Redesigning a nanobody against a DUF3006 domain-containing protein

The target, a DUF3006 domain-containing protein: MKSYMTIDRIEGKFAICELEFISTEQSAEVDYWERDTEMIDVPTAMLKDPEQGDVFMVEHEKETLYRIYGKDNEEKRRRIEALKAIMG

The starting nanobody: EVQLVESGGGLVQAGGSLRLSCAASGFTLSDYWTTWYRQAPGKEREWVAAISRNGRLVYADSVKGRFTISRDNSKNTVYLQMNSLKPEDTAVYYCNVLAGPDAETDDEYWGQGTQVTVSS

Computed backbone of the complex, before any changes:
Amino acid sequence: MKSYMTIDRIEGKFAICELEFISTEQSAEVDYWERDTEMIDVPTAMLKDPEQGDVFMVEHEKETLYRIYGKDNEEKRRRIEALKAIMG
Amino acid sequence: EVQLVESGGGLVQAGGSLRLSCAASGFTLSDYWTTWYRQAPGKEREWVAAISRNGRLVYADSVKGRFTISRDNSKNTVYLQMNSLKPEDTAVYYCNVLAGPDAETDDEYWGQGTQVTVSS
């Protein structure tokens, strides 16, 4: 399934990421703070210029990553705007 | 003494298969992320497939469905099964190990590489 993976923080040579268990196509129907996630560590060398808060698109089944796509900056912007709308 | 030794490279026809091995000594592979990288002449080194400490698998888009990474803890060895090989897969393949973020050290080890050449 294609899902979003968000970088929580960088620790040394690893990105500590939240892997989402709903598809990117279904993500607009569920608030991202309500989604099931798993924290996984991913070497930063597998990610293009990873920074805290970045959103990546990945393909996975359960906790196994089959593919890491590039950053999804539009989804990142959408999430930032959604948080601003909630927090005022 | 810490060593990573890649083997299994060679010359193969397009559509063929090879199995690469990365044998480790001096440390336990299952405590590390193991990643296969490759580097073609004139190109930057790129990751291809990885297996995490707890067995999570990761593949680059260009090899999904053709390559399979696995680990045999009893032999302290990681494998890369490469099927349906294409001339574009021609490169030196390197094994890399990286200690997890919670390790006391930033240990990273590289093998010397094994050449894979795919002829058309």

The target's site is mostly beta strand, with nonpolar F14, P43 and L65, a helix contributing M46, and charged residues including K13 and D41. The nanobody meets it with all three binding loops (CDR1 to CDR3) and part of its framework. Numbering is sequential along each chain and follows no antibody scheme.

All structures and binding changes here are computational predictions, not observations. Each candidate is made from, and compared with, the current lead, which is initially the starting nanobody.

1. What does Y59F+E108P do? The pair is predicted to weaken binding. Binder Y59 in CDR2 rests against target Y66, while E108 in CDR3 forms a salt bridge with target K13. Proline cannot keep that charge pairing, a plausible cost, but the candidate has no reliable pose and neither replacement is isolated.

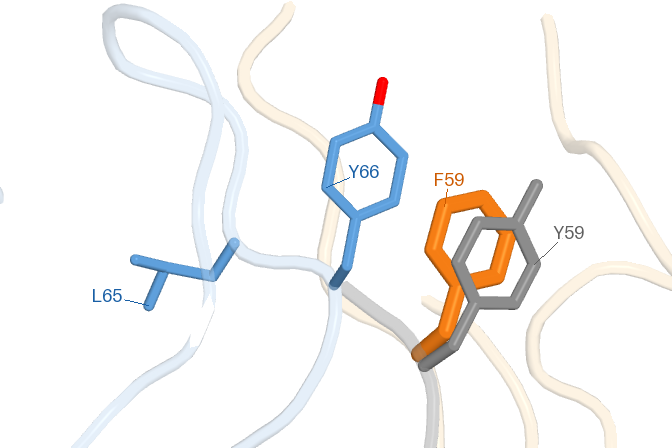
Y59F beside target L65 and Y66, with the old side chain gray, the new one orange and target residues blue. Dashes in these pictures mark polar contacts in a single prediction; the text counts only contacts that most of the models share.

2. How does T35Y in CDR1 fare? It is predicted to be very damaging. The small threonine touches target M46. Tyrosine cannot be placed with confidence, but its ring may be too bulky for this spot.

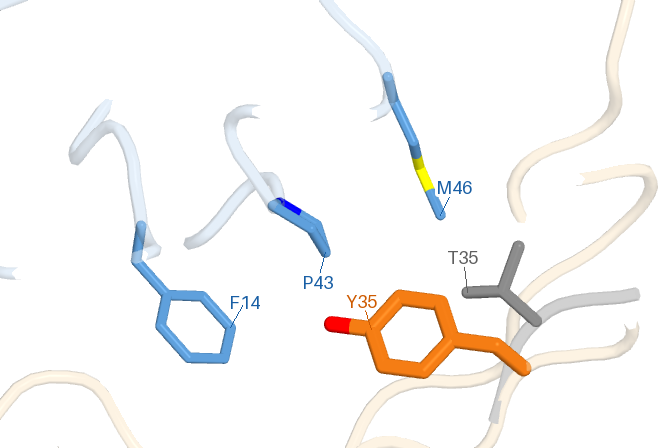
T35Y with target F14, P43 and M46.

3. What about V58G+A99M? The predicted effect is negative. Binder V58 in CDR2 contacts target L65 and I68 and shares a backbone hydrogen bond with the former; A99 in CDR3 only grazes target F14. Glycine removes a nonpolar side chain and loosens the backbone, though an uncertain pose leaves either replacement open to blame.

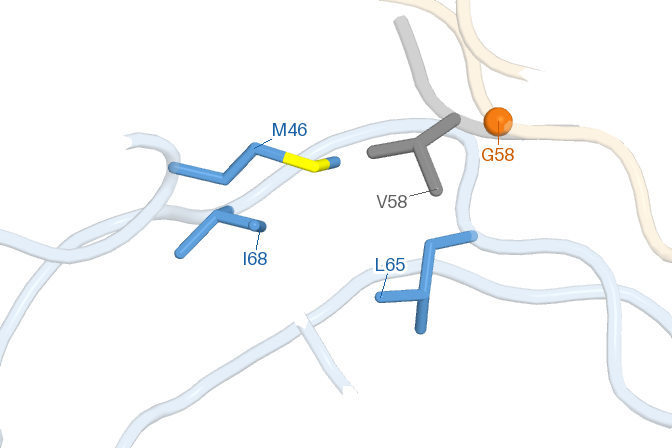
V58G with target M46, L65 and I68.

4. Does A50Y in CDR2 change anything? It is predicted to weaken binding. Alanine lies against target M46, and no dependable arrangement emerges for tyrosine. The ring may fit poorly among this lead's surrounding side chains.

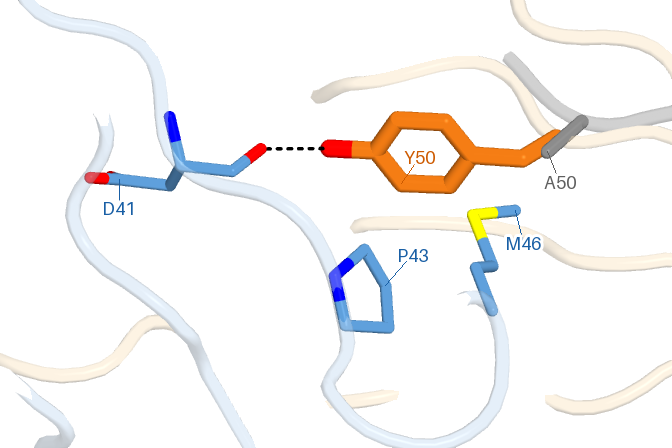
A50Y near target D41, P43 and M46.

5. What happens with W33F+V58I+Y59F? The combination is predicted to be advantageous and becomes the current lead. In CDR1, F33 keeps tryptophan's contacts with target F14 and P43 but gives up D41, V42 and M46, including a hydrogen bond to D41. Binder I58 touches target M46 and L65, where valine touched L65 and I68. Binder F59 keeps target Y66 and adds T64, and the backbone hydrogen bond to target L65 passes from position 58 to 59. The nonpolar surfaces may mesh better, but no single replacement can take the credit.

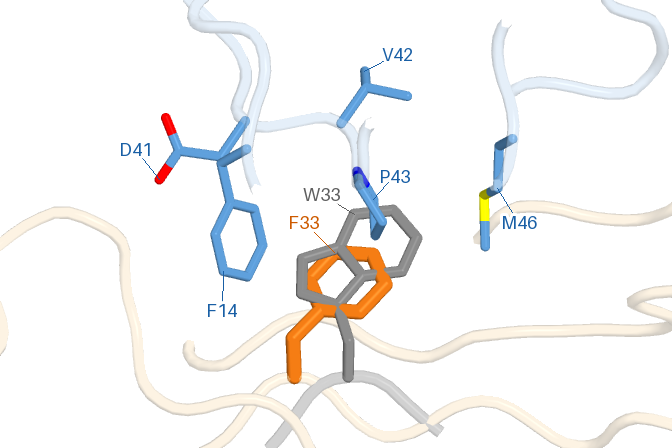
W33F among target F14, D41, V42, P43 and M46.

6. How does I58V+F59K+A99L compare? Its predicted effect is strongly negative. It shortens binder I58, which meets target M46 and L65, puts a charge where F59 lies against target T64 and Y66, and enlarges A99 near target F14. Lost CDR2 packing is a reasonable guess, with no trustworthy pose to confirm it.

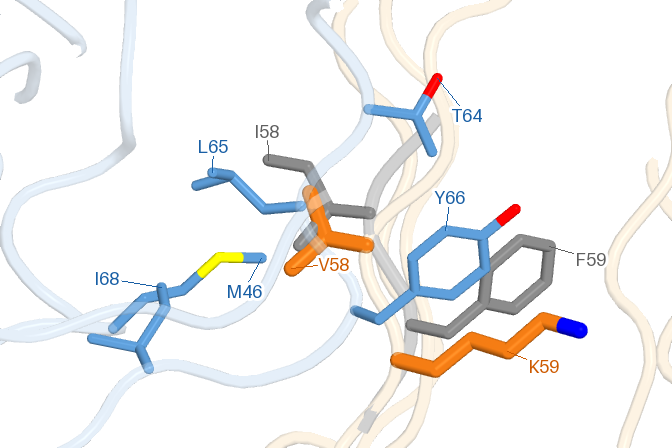
F59K and I58V with target M46, T64, L65, Y66 and I68.

7. What does T35N do? It is predicted to weaken binding greatly, and the new contacts are unresolved. Asparagine is close to threonine in size, but more polar and without its methyl group. Taken with T35Y, this suggests that target M46 prefers a compact, partly nonpolar neighbor here.

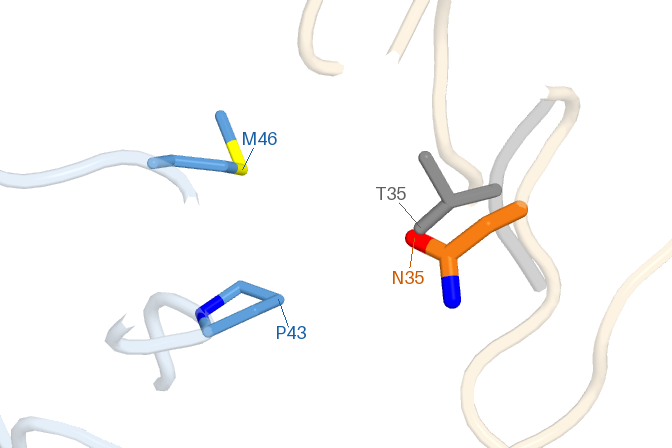
T35N beside target P43 and M46.

8. And F33H+P101F+E108K? This set is predicted to be highly damaging. In the lead, F33 touches target F14 and P43, P101 in CDR3 meets target F14, I16 and D41, and E108 pairs with target K13. Histidine adds polarity, phenylalanine removes proline's backbone constraint, and lysine could repel target K13. Without a settled pose, any of these might be responsible.

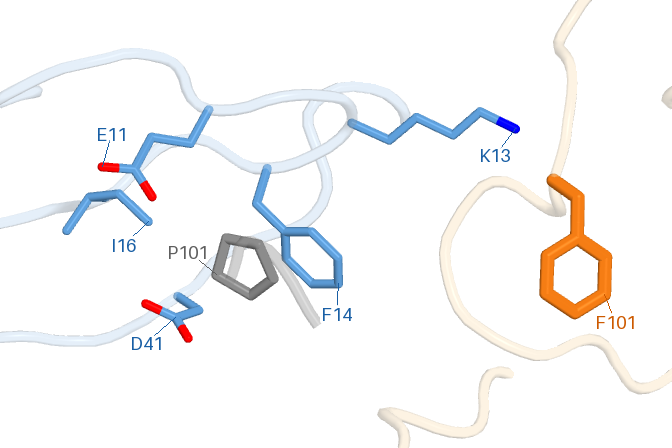
P101F, laid onto the earlier design's pose, with target E11, K13, F14, I16 and D41.

9. What does E108Y do by itself? The predicted effect is large and negative. Neutral tyrosine cannot reproduce glutamate's salt bridge with target K13. Its placement is uncertain, but this single replacement suggests that the negative charge matters.

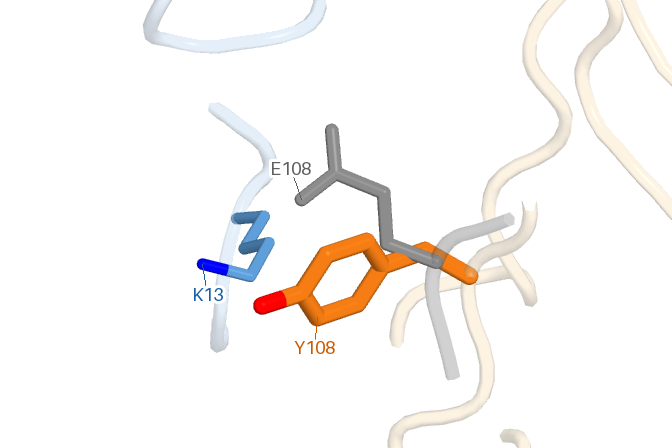
E108Y next to target K13.

10. How does A50Y+R53H in CDR2 fare? It is predicted to strengthen binding, and both replacements are carried forward. Alanine only brushes target M46 in the lead, whereas Y50 lies against target P43 and M46 and hydrogen-bonds to the backbone of D41. Binder H53 loses arginine's salt bridge with target D41 and finds no lasting partner. Elsewhere, binder F33 leaves target P43, and binder D102 comes near the like-charged target E11. Since A50Y alone is unfavorable in candidate 4, its value may depend on R53H or on the replacements from candidate 5.

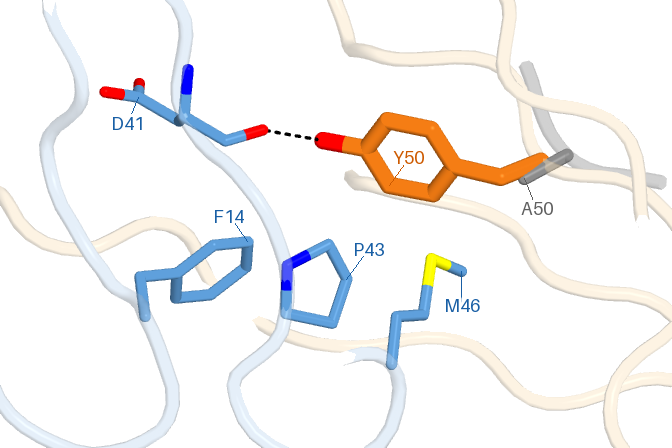
A50Y with target F14, D41, P43 and M46.

11. What comes of Y50W+I58W+E108Y? Binding is predicted to weaken sharply, with no reliable structure. Binder position 50 loses the hydroxyl suited to target D41's backbone, and position 108 loses its charge pairing with target K13. Tryptophan may also crowd the space where binder I58 meets target V42, M46 and L65. These possible costs cannot be separated.

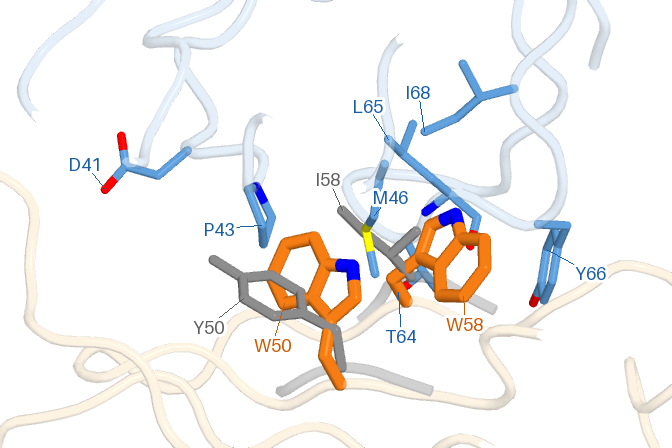
I58W and Y50W with target D41, P43, M46, T64, L65, Y66 and I68.

12. What is the effect of L57R in CDR2? It is predicted to be damaging. Arginine keeps the backbone hydrogen bond with target L65 but loses leucine's contact with target T64. The side chain therefore seems to matter even when the backbone pairing survives.

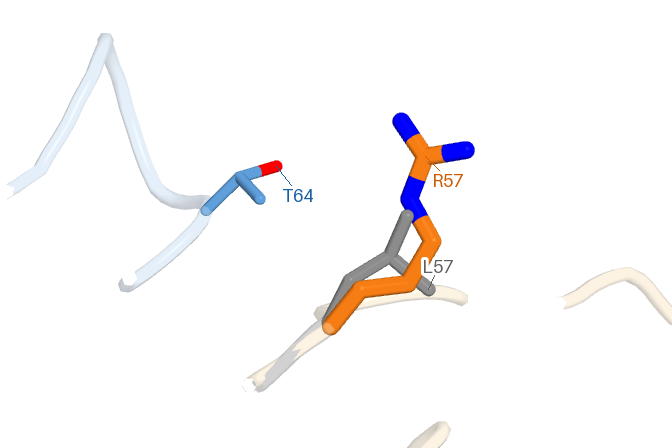
L57R beside target T64.

13. How about F33V+Y50Q? The predicted effect is strongly negative. The binder loses the ring at 33 that meets target F14 and the ring at 50 that covers target P43 and M46. Smaller valine and polar glutamine probably cover this nonpolar patch poorly, although their positions are uncertain.

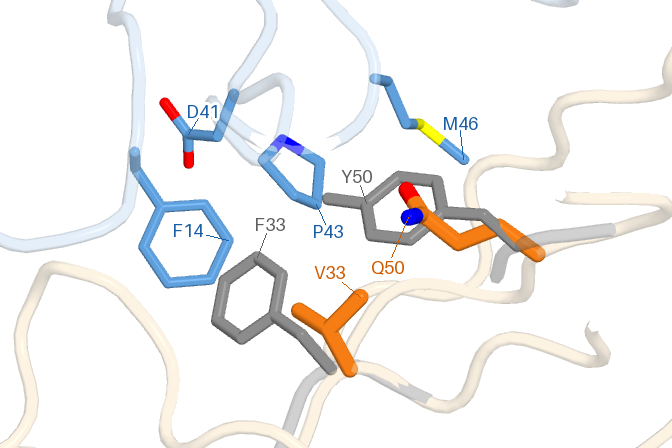
Y50Q and F33V with target F14, D41, P43 and M46.

14. What happens with I58K? It is predicted to be severely damaging. Isoleucine nestles among target V42, M46 and L65, all hydrophobic. No convincing pose results for lysine, but burying its charge there would probably be costly.

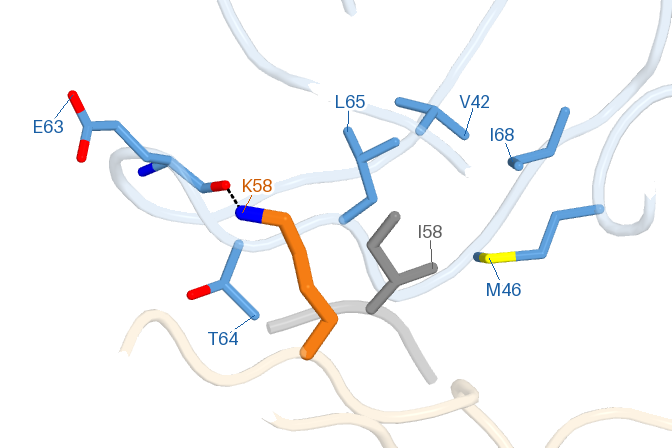
I58K among target V42, M46, E63, T64, L65 and I68.

15. Where does Y50A+F59Y+A103S land? It is predicted to weaken binding substantially. Binder A50 loses the hydrogen bond to target D41 and the contact with P43, and scarcely reaches M46. Binder Y59 keeps target Y66 but loses T64 and the backbone bond to L65. Binder F33 regains target P43, while I58 loses target V42. Position 103 in CDR3 makes no stable contact either way, so the two reversions are the likelier cause.

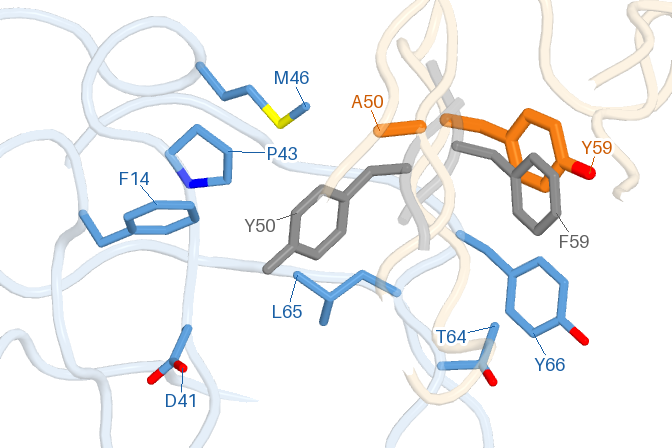
F59Y and Y50A with target F14, D41, P43, M46, T64, L65 and Y66.

16. What does I58T do? Its predicted effect is very negative, and the bound arrangement is unclear. Threonine is branched like isoleucine, but shorter and polar. As with lysine, the likely problem is a poor match to target V42, M46 and L65.

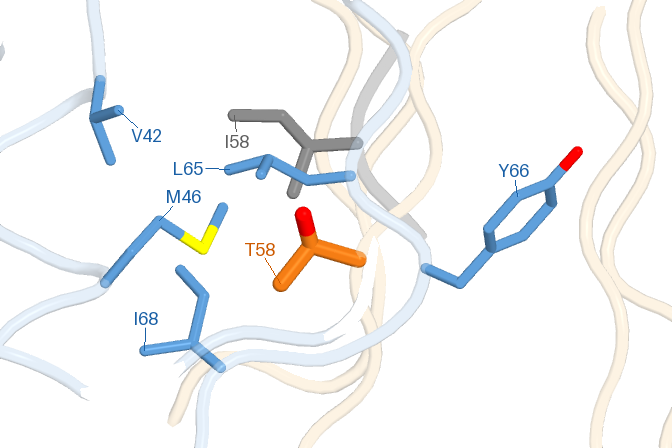
I58T with target V42, M46, L65, Y66 and I68.

17. How does R56K in CDR2 compare? It is predicted to be advantageous and gives a new lead. Lysine retains arginine's hydrogen bond to the backbone of target M39 and its packing against I40 and E63, but loses the salt bridges with target E38 and E63. The contacts do not explain the gain.

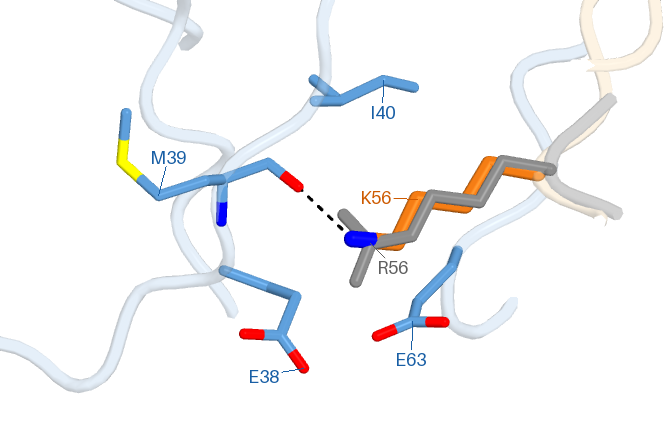
R56K near target E38, M39, I40 and E63.

Candidate 17 is the best design overall. It carries W33F+A50Y+R53H+R56K+V58I+Y59F and is predicted to bind far better than the start.

Its sequence is: EVQLVESGGGLVQAGGSLRLSCAASGFTLSDYFTTWYRQAPGKEREWVAYISHNGKLIFADSVKGRFTISRDNSKNTVYLQMNSLKPEDTAVYYCNVLAGPDAETDDEYWGQGTQVTVSS

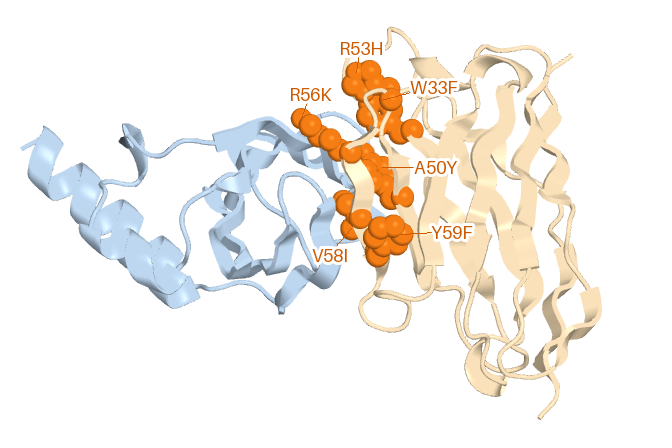
The final complex, with the target pale blue, the binder pale orange and side chains that differ from the start as orange spheres.

So what does this target want? The predictions favor a hydrophobic center built on the binder's CDR2. Isoleucine at 58 sits against target I40, V42, M46 and L65. Tyrosine at 50 covers target P43 and M46 and bonds to the backbone of D41, though it is favored only alongside other replacements. Leucine at 57 and phenylalanine at 59 pair their backbones with target L65, and the phenylalanine also lies against target T64 and Y66.

Around that center, the favored binder has compact T35 beside target M46, aromatic F33 on target F14, acidic E108 opposite target K13, and lysine rather than arginine at 56. Salt bridges appear unequal in value: every candidate that removes the one at binder 108 fares worse, while those at 53 and 56 disappear in improved designs.

The predictions argue most directly against polar or charged side chains at binder 58, tyrosine or asparagine at 35, arginine at 57 and loss of the acid at 108. Tryptophans at 50 and 58, or removal of the rings at 33 and 50, also look unfavorable, though that evidence comes only from combined replacements.